Scientist: What surface of the target does the binder cover?

Colleague: A mostly helical face of an ArnR1-like winged helix-turn-helix domain-containing protein from Nitrososphaerota, with hydrophobic side chains among polar ones. Every structure and outcome here is a model's prediction, and no binding has been measured.

Scientist: The target sequence is MSSYYEPRTERHRSKVDIVYDILASAMGGGAKKTHILYKANISSTQVESYFSALLAHNLLEKAQDFEGNNVYRTTGKGMQFIECCEQMRSLIGLVMNNRRIDPISDFYAFDRR

The starting design, a 66-residue minibinder, is MTKAEKQLVQRVLAPITLRELHEEIGGDEAGAEEIAKMAEVNRVVFNNMSGAQQKRVMAELEKELQ

This is the structural model for those sequences.
């Protein structure tokens, strides 16, 4: 049996990575649940617990698109989580790979992007 | 409060909420480590603020958490 049975990212994503992928998939005007499931590569059995938790914490909301279709949309609070994840990954990666970069300066510069 | 102070308040609140959500969806060690790293970055930023800035940030955090 081949040892390459474990896909690199999809089987070993943290649950935080999955939350991030769901929220990223629903940015802007939002997306239908089935589209989010496909883009975030999550199973139908996982989706109910994640969506329930995201809605309860107001990271995701039910909405309608311009055509009146029911969609799920990342809230402003959800956008803050996306940005926090991205900043953490950028700063931690820079520190671990290059100890000369000052993550504090990058953090303060974020507001000026 | 400055924009930087307001941003730090929001960034400190994020891992608190995420930890609760993470437990609700079953939790995992890799996710817990990521949440801890987010909190550590926030602590470094806080520690580099002036005493006056730190007092303002802590007061706002206490208000948001209580």
């Amino acid at each position: 049996m081949s040892s390459y049975y474990e896909p690199r990212t999809e089987r070993h994503r943290s649950k935080v990575d999955i939350v991030y992928d769901i929220l990223a998939s629903a940015m802007g005007g939002g997306a239908k649940k089935t589209h989010i499931l496909y883009k975030a590569n999550i199973s139908s059995t996982q989706v109910e617990s994640y969506f329930s938790a995201l809605l309860a914490h107001n990271l995701l909301e039910k909405a309608q698109d311009f055509e009146g279709n029911n969609v799920y949309r990342t809230t402003g609070k959800g956008m803050q989580f996306i940005e926090c994840c991205e900043q953490m990954r950028s700063l931690i990666g820079l520190v671990m790979n290059n100890r000369r970069i000052d993550p504090i300066s990058d953090f303060y510069a974020f507001d000026r992007r | 409060m400055t924009k930087a102070e307001k941003q730090l308040v929001q960034r400190v609140l994020a891992p608190i909420t995420l930890r609760e959500l993470h437990e609700e969806i079953g939790g995992d060690e890799a996710g817990a480590e990521e949440i801890a790293k987010m909190a550590e970055v926030n602590r470094v930023v806080f520690n580099n603020m002036s005493g006056a800035q730190q007092k303002r940030v802590m007061a706002e955090l206490e208000k948001e958490l209580q």

How do they meet?

Colleague: The binder's first helix runs past target Cys84, Phe81 and His57, its loop meets Lys15, and its second helix lies against Val16 and Met88. Below, mutated residues are always the binder's and their partners the target's. Each step modifies the incumbent, the best design so far.

Scientist: Take threonine 17 to tyrosine, aspartate 28 to tyrosine and alanine 30 to serine. Thr17 touches His57 and Phe81, Asp28 hydrogen-bonds to the Lys15 backbone, and Ala30 touches Ser14.

Colleague: That ranks far lower, with no reliable placement of the binder. Either tyrosine may be too bulky for a spot held by a short side chain.

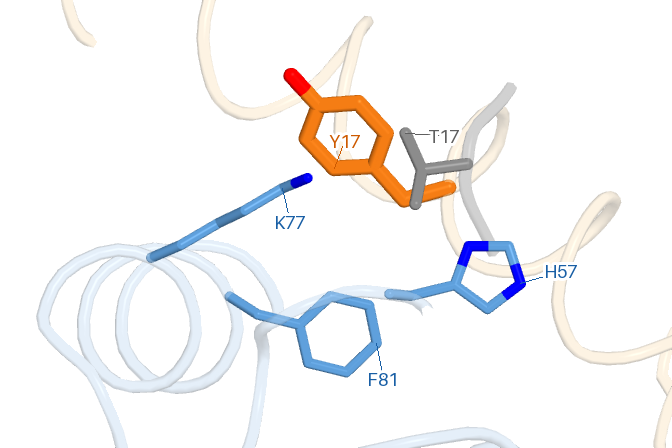
Threonine 17 to tyrosine near target His57 and Phe81, with the old side chain gray, the new one orange and target residues blue. In every panel, a dashed line is a polar contact in that particular model; some don't hold up in repeat predictions, and the text doesn't count them.

Scientist: What about leucine 21 to isoleucine, methionine 38 to lysine and valine 45 to isoleucine? Leu21 contacts Ala53, Leu54 and His57, Met38 contacts Cys85 and Met88, and Val45 has no steady partner.

Colleague: This ranks higher and becomes the incumbent. The binder shifts, Ile21 keeps only His57, and Ile45 reaches Leu91. Lys38 retains methionine's partners and hydrogen-bonds to Tyr20. A long chain with a polar tip plausibly suits that mixed surface, though the credit is shared.

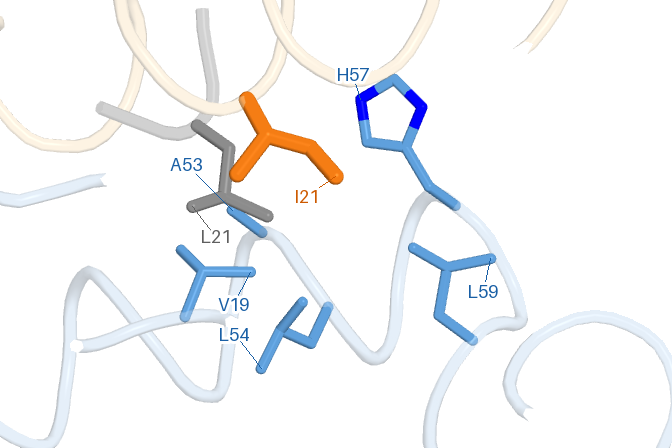
Leucine 21 to isoleucine near target Ala53, Leu54 and His57.

Scientist: Next come arginine 11 to tryptophan, valine 12 to isoleucine and phenylalanine 46 to leucine. Only Arg11 has steady partners: Cys84, Gln87, Met88 and Leu91.

Colleague: The design ranks higher, and all three carry forward. Trp11 keeps those partners, adds Ile104 and hydrogen-bonds to Gln87, while Ile12 and Leu46 stay off the target. The ring may cover this hydrophobic patch well, but its effect isn't isolated.

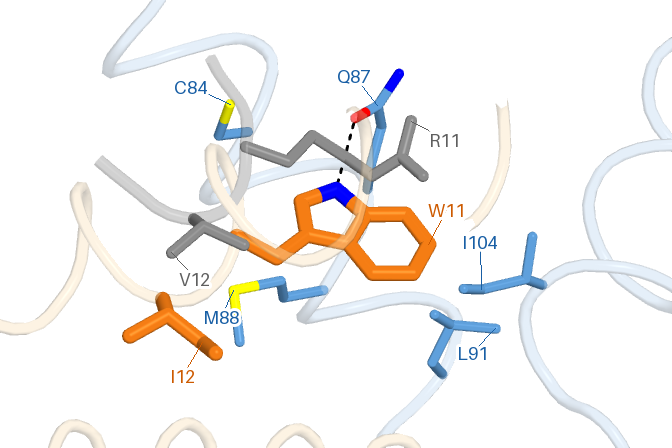
Arginine 11 to tryptophan and valine 12 to isoleucine, with target Cys84, Gln87, Met88 and Leu91.

Scientist: And aspartate 28 to arginine, glutamate 33 to methionine and isoleucine 45 to glutamate? Asp28 holds Ser14 and Lys15, Glu33 has no regular contact, and Ile45 now touches Pro103 and Ile104.

Colleague: Far lower, without a dependable complex. Arginine may be repelled by Lys15, and Glu45 would bring charge to nonpolar neighbors.

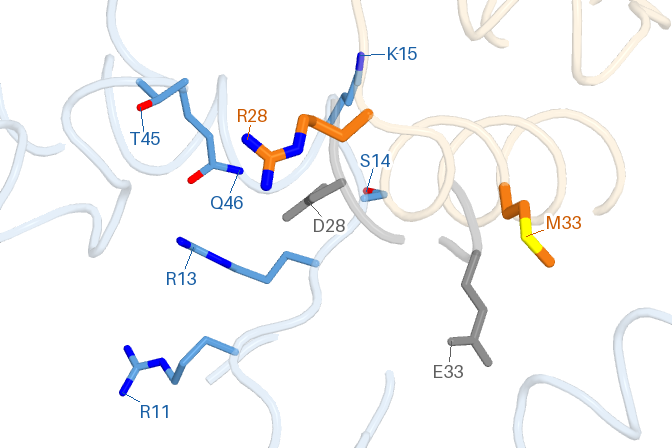
Aspartate 28 to arginine and glutamate 33 to methionine, with target Arg13, Ser14 and Lys15.

Scientist: Consider lysine 3 to valine, tryptophan 11 to leucine and asparagine 48 to glutamine. Lys3 grazes Tyr108, Trp11 covers the Met88 patch, and Asn48 has no steady partner.

Colleague: It ranks about the same, so the incumbent stays. Leu11 touches Cys84, Met88 and Phe107 but loses the Gln87 bond, while Gln48 hydrogen-bonds with Arg100 and Ile101. Gains and losses may cancel.

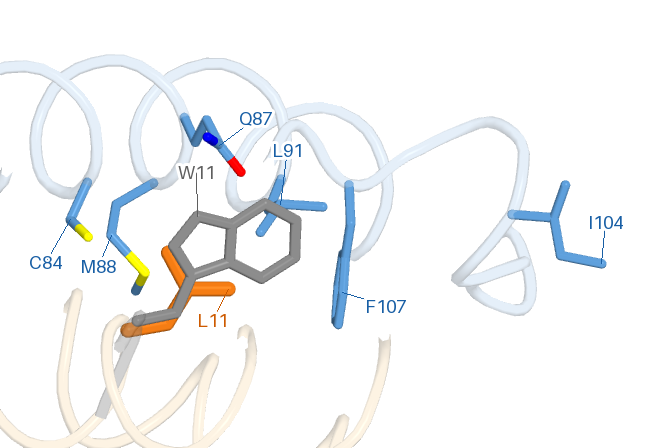
Tryptophan 11 to leucine among target Cys84, Met88 and Phe107.

Scientist: Now isoleucine 21 to valine, isoleucine 25 to methionine and aspartate 28 to glutamate. Ile21 touches His57 and Leu59, Ile25 touches Lys15 and Tyr50, and Asp28 bonds to the Lys15 backbone.

Colleague: Mild as they look, they rank far lower, and the binder's position is unresolved. Glutamate keeps the charge, so side-chain length may matter at 28, although either other mutation could be responsible.

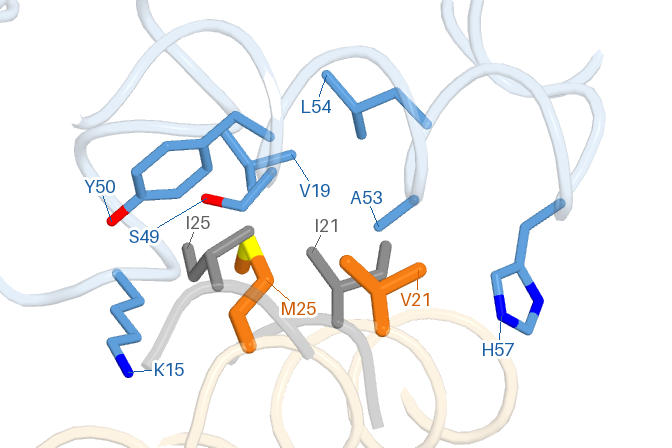
Isoleucine 25 to methionine and isoleucine 21 to valine near target Lys15, Tyr50 and His57.

Scientist: How about glutamine 10 to glutamate, proline 15 to valine and glutamate 23 to aspartate? Gln10 hydrogen-bonds to Gln80, Pro15 touches Met88, and Glu23 has no lasting contact.

Colleague: These rank higher and form the new incumbent. The mutated positions keep their partners, while binder Glu34 trades Tyr20 for Ser14 and binder Lys38 regains its Tyr20 bond. Replacing proline may steady the helix by restoring a backbone hydrogen-bond donor.

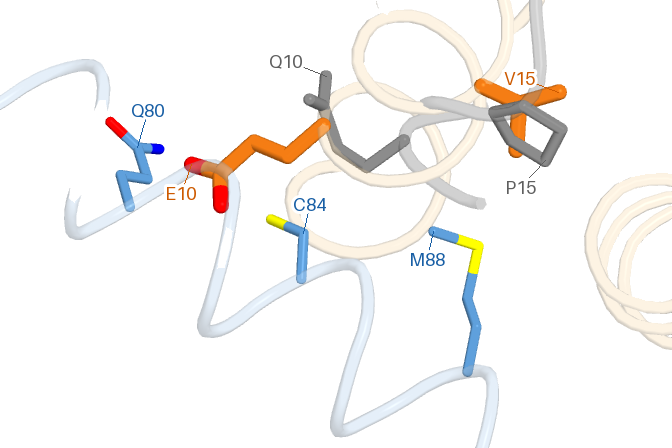
Glutamine 10 to glutamate and proline 15 to valine, with target Gln80, Cys84 and Met88.

Scientist: Then glutamate 24 to lysine, isoleucine 25 to methionine and lysine 38 to glutamate? Glu24 touches Ala53 and bonds to His57, Ile25 meets Lys15 and Tyr50, and Lys38 bonds to Tyr20.

Colleague: The set ranks far lower and yields no trustworthy arrangement. The charge reversals could disrupt those bonds, and Met25 is again a suspect.

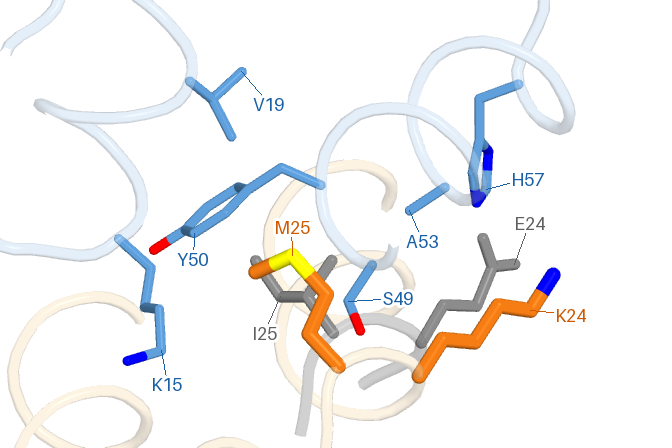
Isoleucine 25 to methionine and glutamate 24 to lysine near target Tyr50, Ala53 and His57.

Scientist: Try isoleucine 21 to valine, glycine 26 to tyrosine and glycine 31 to asparagine. Ile21 touches His57, Gly26 skims Lys15, and Gly31 skims Ser14 and Val16.

Colleague: They rank far lower. Tyr26 hydrogen-bonds to Tyr50 and Val21 keeps His57, but the binder moves and its Ile25 loses the backbone bond to Lys15. The glycines may allow a close fit around the turn.

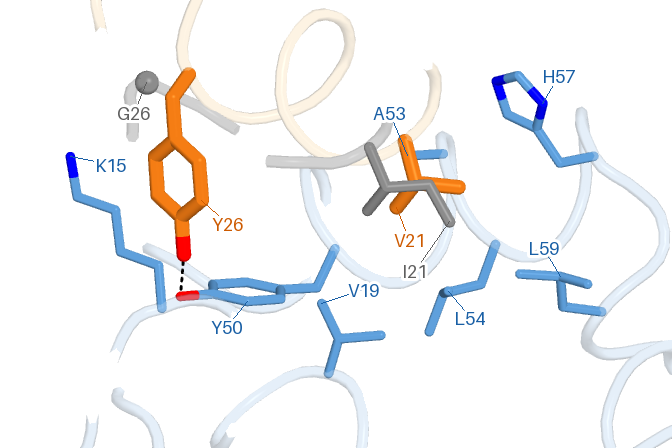
Isoleucine 21 to valine and glycine 26 to tyrosine, with target Lys15, Tyr50 and His57.

Scientist: What of glutamate 20 to lysine, glutamate 24 to phenylalanine and arginine 43 to leucine? Both glutamates meet His57, Glu24 also touches Ala53, and Arg43 lacks a steady partner.

Colleague: They tie with the incumbent, which stays. Lys20 still touches His57, and Phe24 lies on Ser49, Ser52 and Ala53, perhaps offsetting the lost His57 hydrogen bond.

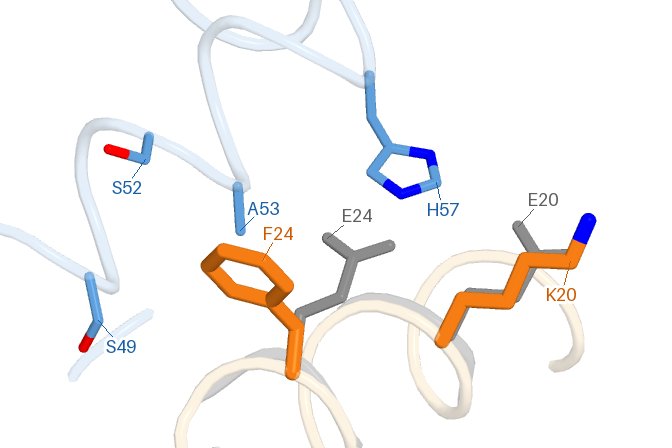
Glutamate 24 to phenylalanine and glutamate 20 to lysine near target Ser49, Ala53 and His57.

Scientist: Suppose we take glutamine 7 to methionine, tryptophan 11 to serine and glutamate 34 to leucine. Gln7 and Trp11 bond to Gln87, Trp11 covers the Met88 patch, and Glu34 bonds to Ser14.

Colleague: That ranks far lower, and the binder shifts. Met7 reaches Phe107 and Asp111, but Ser11 and Leu34 only brush the target. Serine is probably too small for the patch, and the lost hydrogen bonds may contribute.

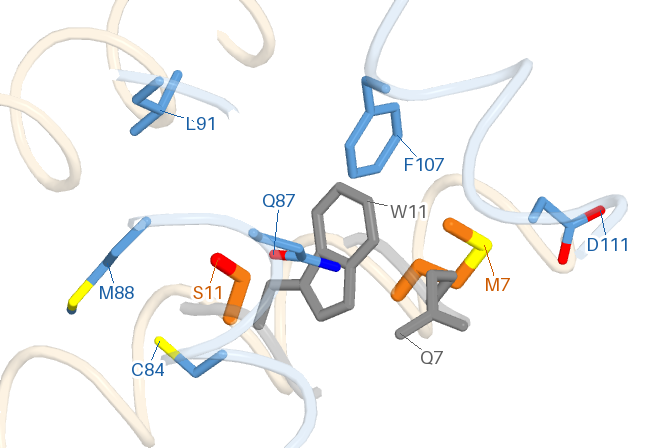
Tryptophan 11 to serine and glutamine 7 to methionine near target Gln87, Met88 and Phe107.

Scientist: And glutamate 24 to arginine, alanine 30 to leucine and lysine 37 to leucine? Glu24 bonds to His57, Ala30 touches Ser14, and Lys37 lies along Ile92 and Met96.

Colleague: Far lower, with no credible binding position. Like lysine earlier, arginine makes position 24 positive, which may be unwelcome, though neither appears alone.

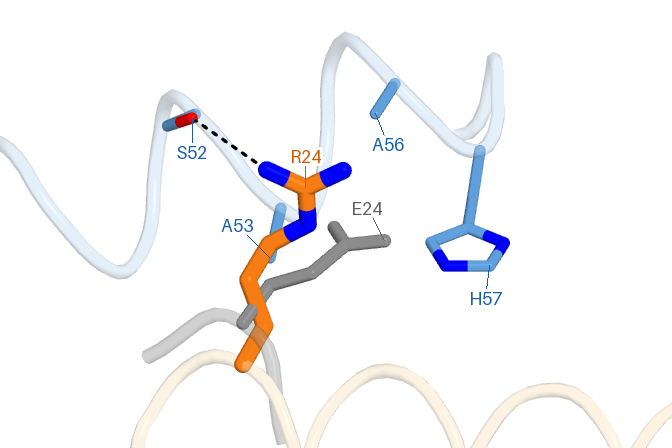
Glutamate 24 to arginine near target Ala53 and His57.

Scientist: Next are tryptophan 11 to arginine, valine 15 to alanine and lysine 38 to methionine. All three touch Met88, with Trp11 bonding to Gln87 and Lys38 to Tyr20.

Colleague: The ranking holds level, and nothing is adopted. Arg11 keeps Gln87 and most of the patch, Met38 lacks the Tyr20 bond, and binder Glu34 forms a salt bridge with Arg89. So neither Trp11 nor Lys38 seems indispensable.

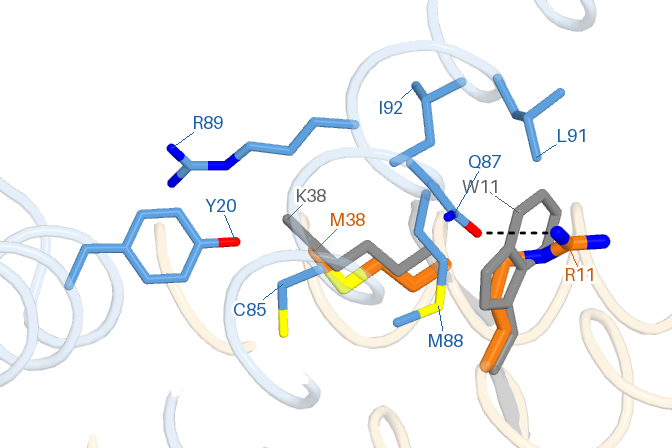
Tryptophan 11 to arginine and lysine 38 to methionine, with target Tyr20, Gln87 and Met88.

Scientist: How do glutamate 34 to methionine, isoleucine 35 to valine and arginine 43 to glutamate fare? Glu34 bonds to Ser14 near the like-charged Asp17, it and Ile35 touch Val16, and Arg43 has no regular partner.

Colleague: About the same, leaving the incumbent in place. Met34 touches Val16 and Asp17, while Val35 hardly reaches Val16. Relief from repulsion may balance the lost contacts.

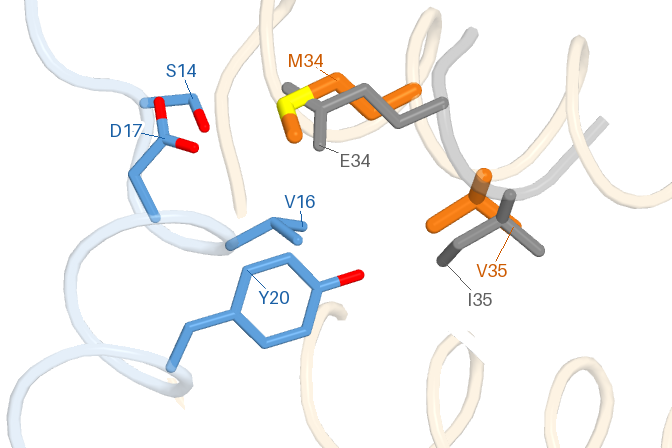
Glutamate 34 to methionine and isoleucine 35 to valine near target Ser14, Val16 and Asp17.

Scientist: Consider tryptophan 11 to isoleucine, glutamate 20 to lysine and isoleucine 21 to leucine. Trp11 covers the Met88 patch, and the others touch His57.

Colleague: This ranks lower, although Leu21 adds Ala53, Leu54 and Phe81. Ile11 loses Gln87 and Leu91, and binder Lys38 loses its Tyr20 bond. Those losses may count, but Leu11 drops the same partners in a tie, so the contacts leave the cause unclear.

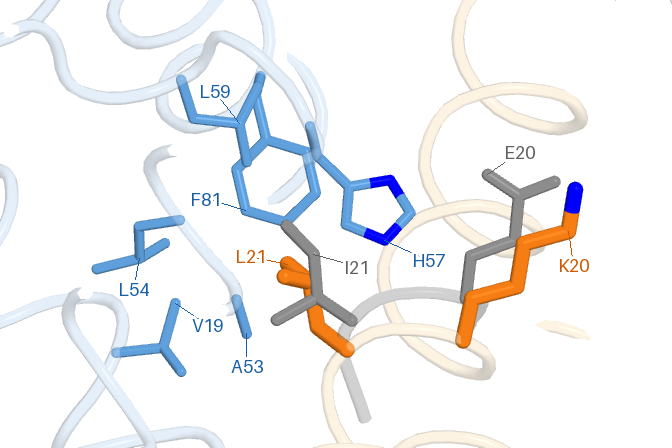
Isoleucine 21 to leucine and glutamate 20 to lysine near target Leu54, His57 and Phe81.

Scientist: What about glutamine 7 to asparagine, alanine 30 to tyrosine and valine 44 to tyrosine? Gln7 bonds to Gln87, Ala30 touches Ser14, and Val44 grazes Val95.

Colleague: It draws level without displacing the incumbent. Asn7 loses its bond, Tyr30 keeps Ser14, and Tyr44 spreads over Val95, Arg99 and Phe107. Both tyrosine positions apparently have room.

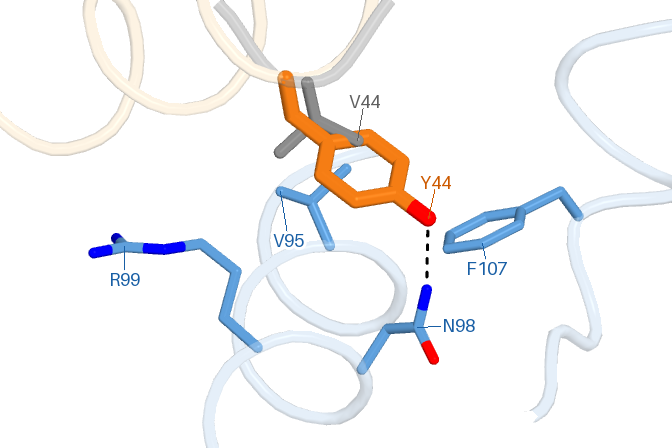
Valine 44 to tyrosine near target Val95, Arg99 and Phe107.

Scientist: Now glutamate 20 to phenylalanine, histidine 22 to isoleucine and isoleucine 25 to leucine. They touch His57, Val16, and Lys15 with Tyr50, respectively.

Colleague: The rank is essentially unchanged, so the incumbent remains. Phe20 and Ile22 retain their partners, and Leu25 keeps Tyr50 and the backbone bond to Lys15. Leucine's similar size probably preserves the fit.

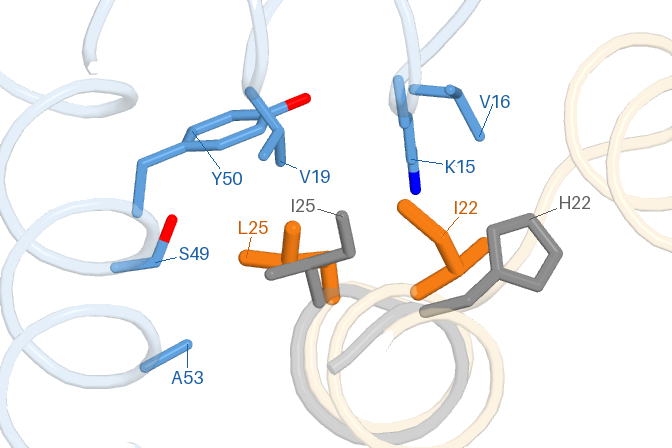
Isoleucine 25 to leucine and histidine 22 to isoleucine near target Lys15, Val16 and Tyr50.

Scientist: And isoleucine 25 to tryptophan, isoleucine 35 to valine and asparagine 42 to arginine? Ile25 meets Lys15 and Tyr50, Ile35 touches Val16, and Asn42 brushes Met88.

Colleague: They rank far lower, even with Trp25 reaching Ile18, Val19, Ala53 and Leu54. Arg42 has no steady partner, and binder Lys38 nears the like-charged Arg89. Val35 is tolerated earlier, so crowding by tryptophan or the added charge is a likelier cause.

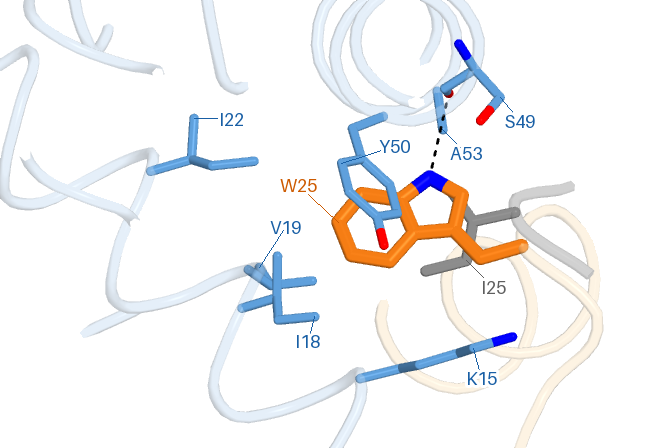
Isoleucine 25 to tryptophan among target Lys15, Val19, Tyr50 and Ala53.

Scientist: Which design is best overall?

Colleague: The one combining the mutations of the second, third and seventh steps. It ranks far higher than the start, with a confidently predicted interface.

Its sequence is MTKAEKQLVEWILAVITLREIHDEIGGDEAGAEEIAKKAEVNRVILNNMSGAQQKRVMAELEKELQ

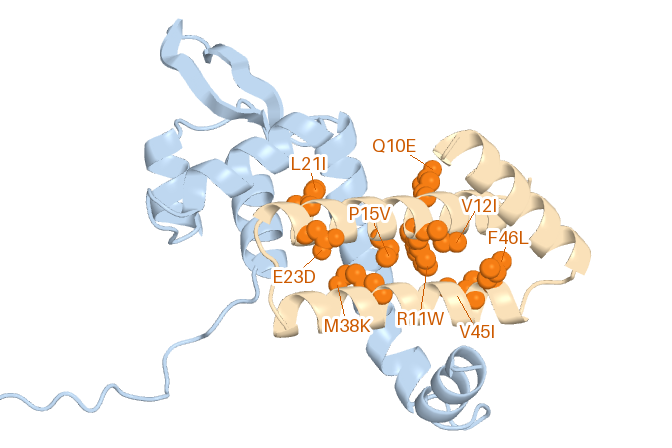
The final complex, with the target pale blue, the binder pale orange and side chains that differ from the start as orange spheres.

Scientist: What does this target want from a binder?

Colleague: The predictions favor a sizable side chain at binder position 11, over target Cys84, Met88 and Leu91: tryptophan, with arginine or leucine tolerated. Position 38 suits a long lysine or methionine against target Cys85 and Met88. Binder Thr17, Leu18 and Ile21 cover target Phe81, Val16 and His57, while binder Glu34 can give way to methionine.

Around target Lys15, they favor isoleucine or leucine at 25, the neighboring glycines and Asp28. Since mutations come in groups, the cautions are tentative: avoid serine at 11, valine at 21, positive charge at 24, methionine or tryptophan at 25, and anything longer than aspartate at 28.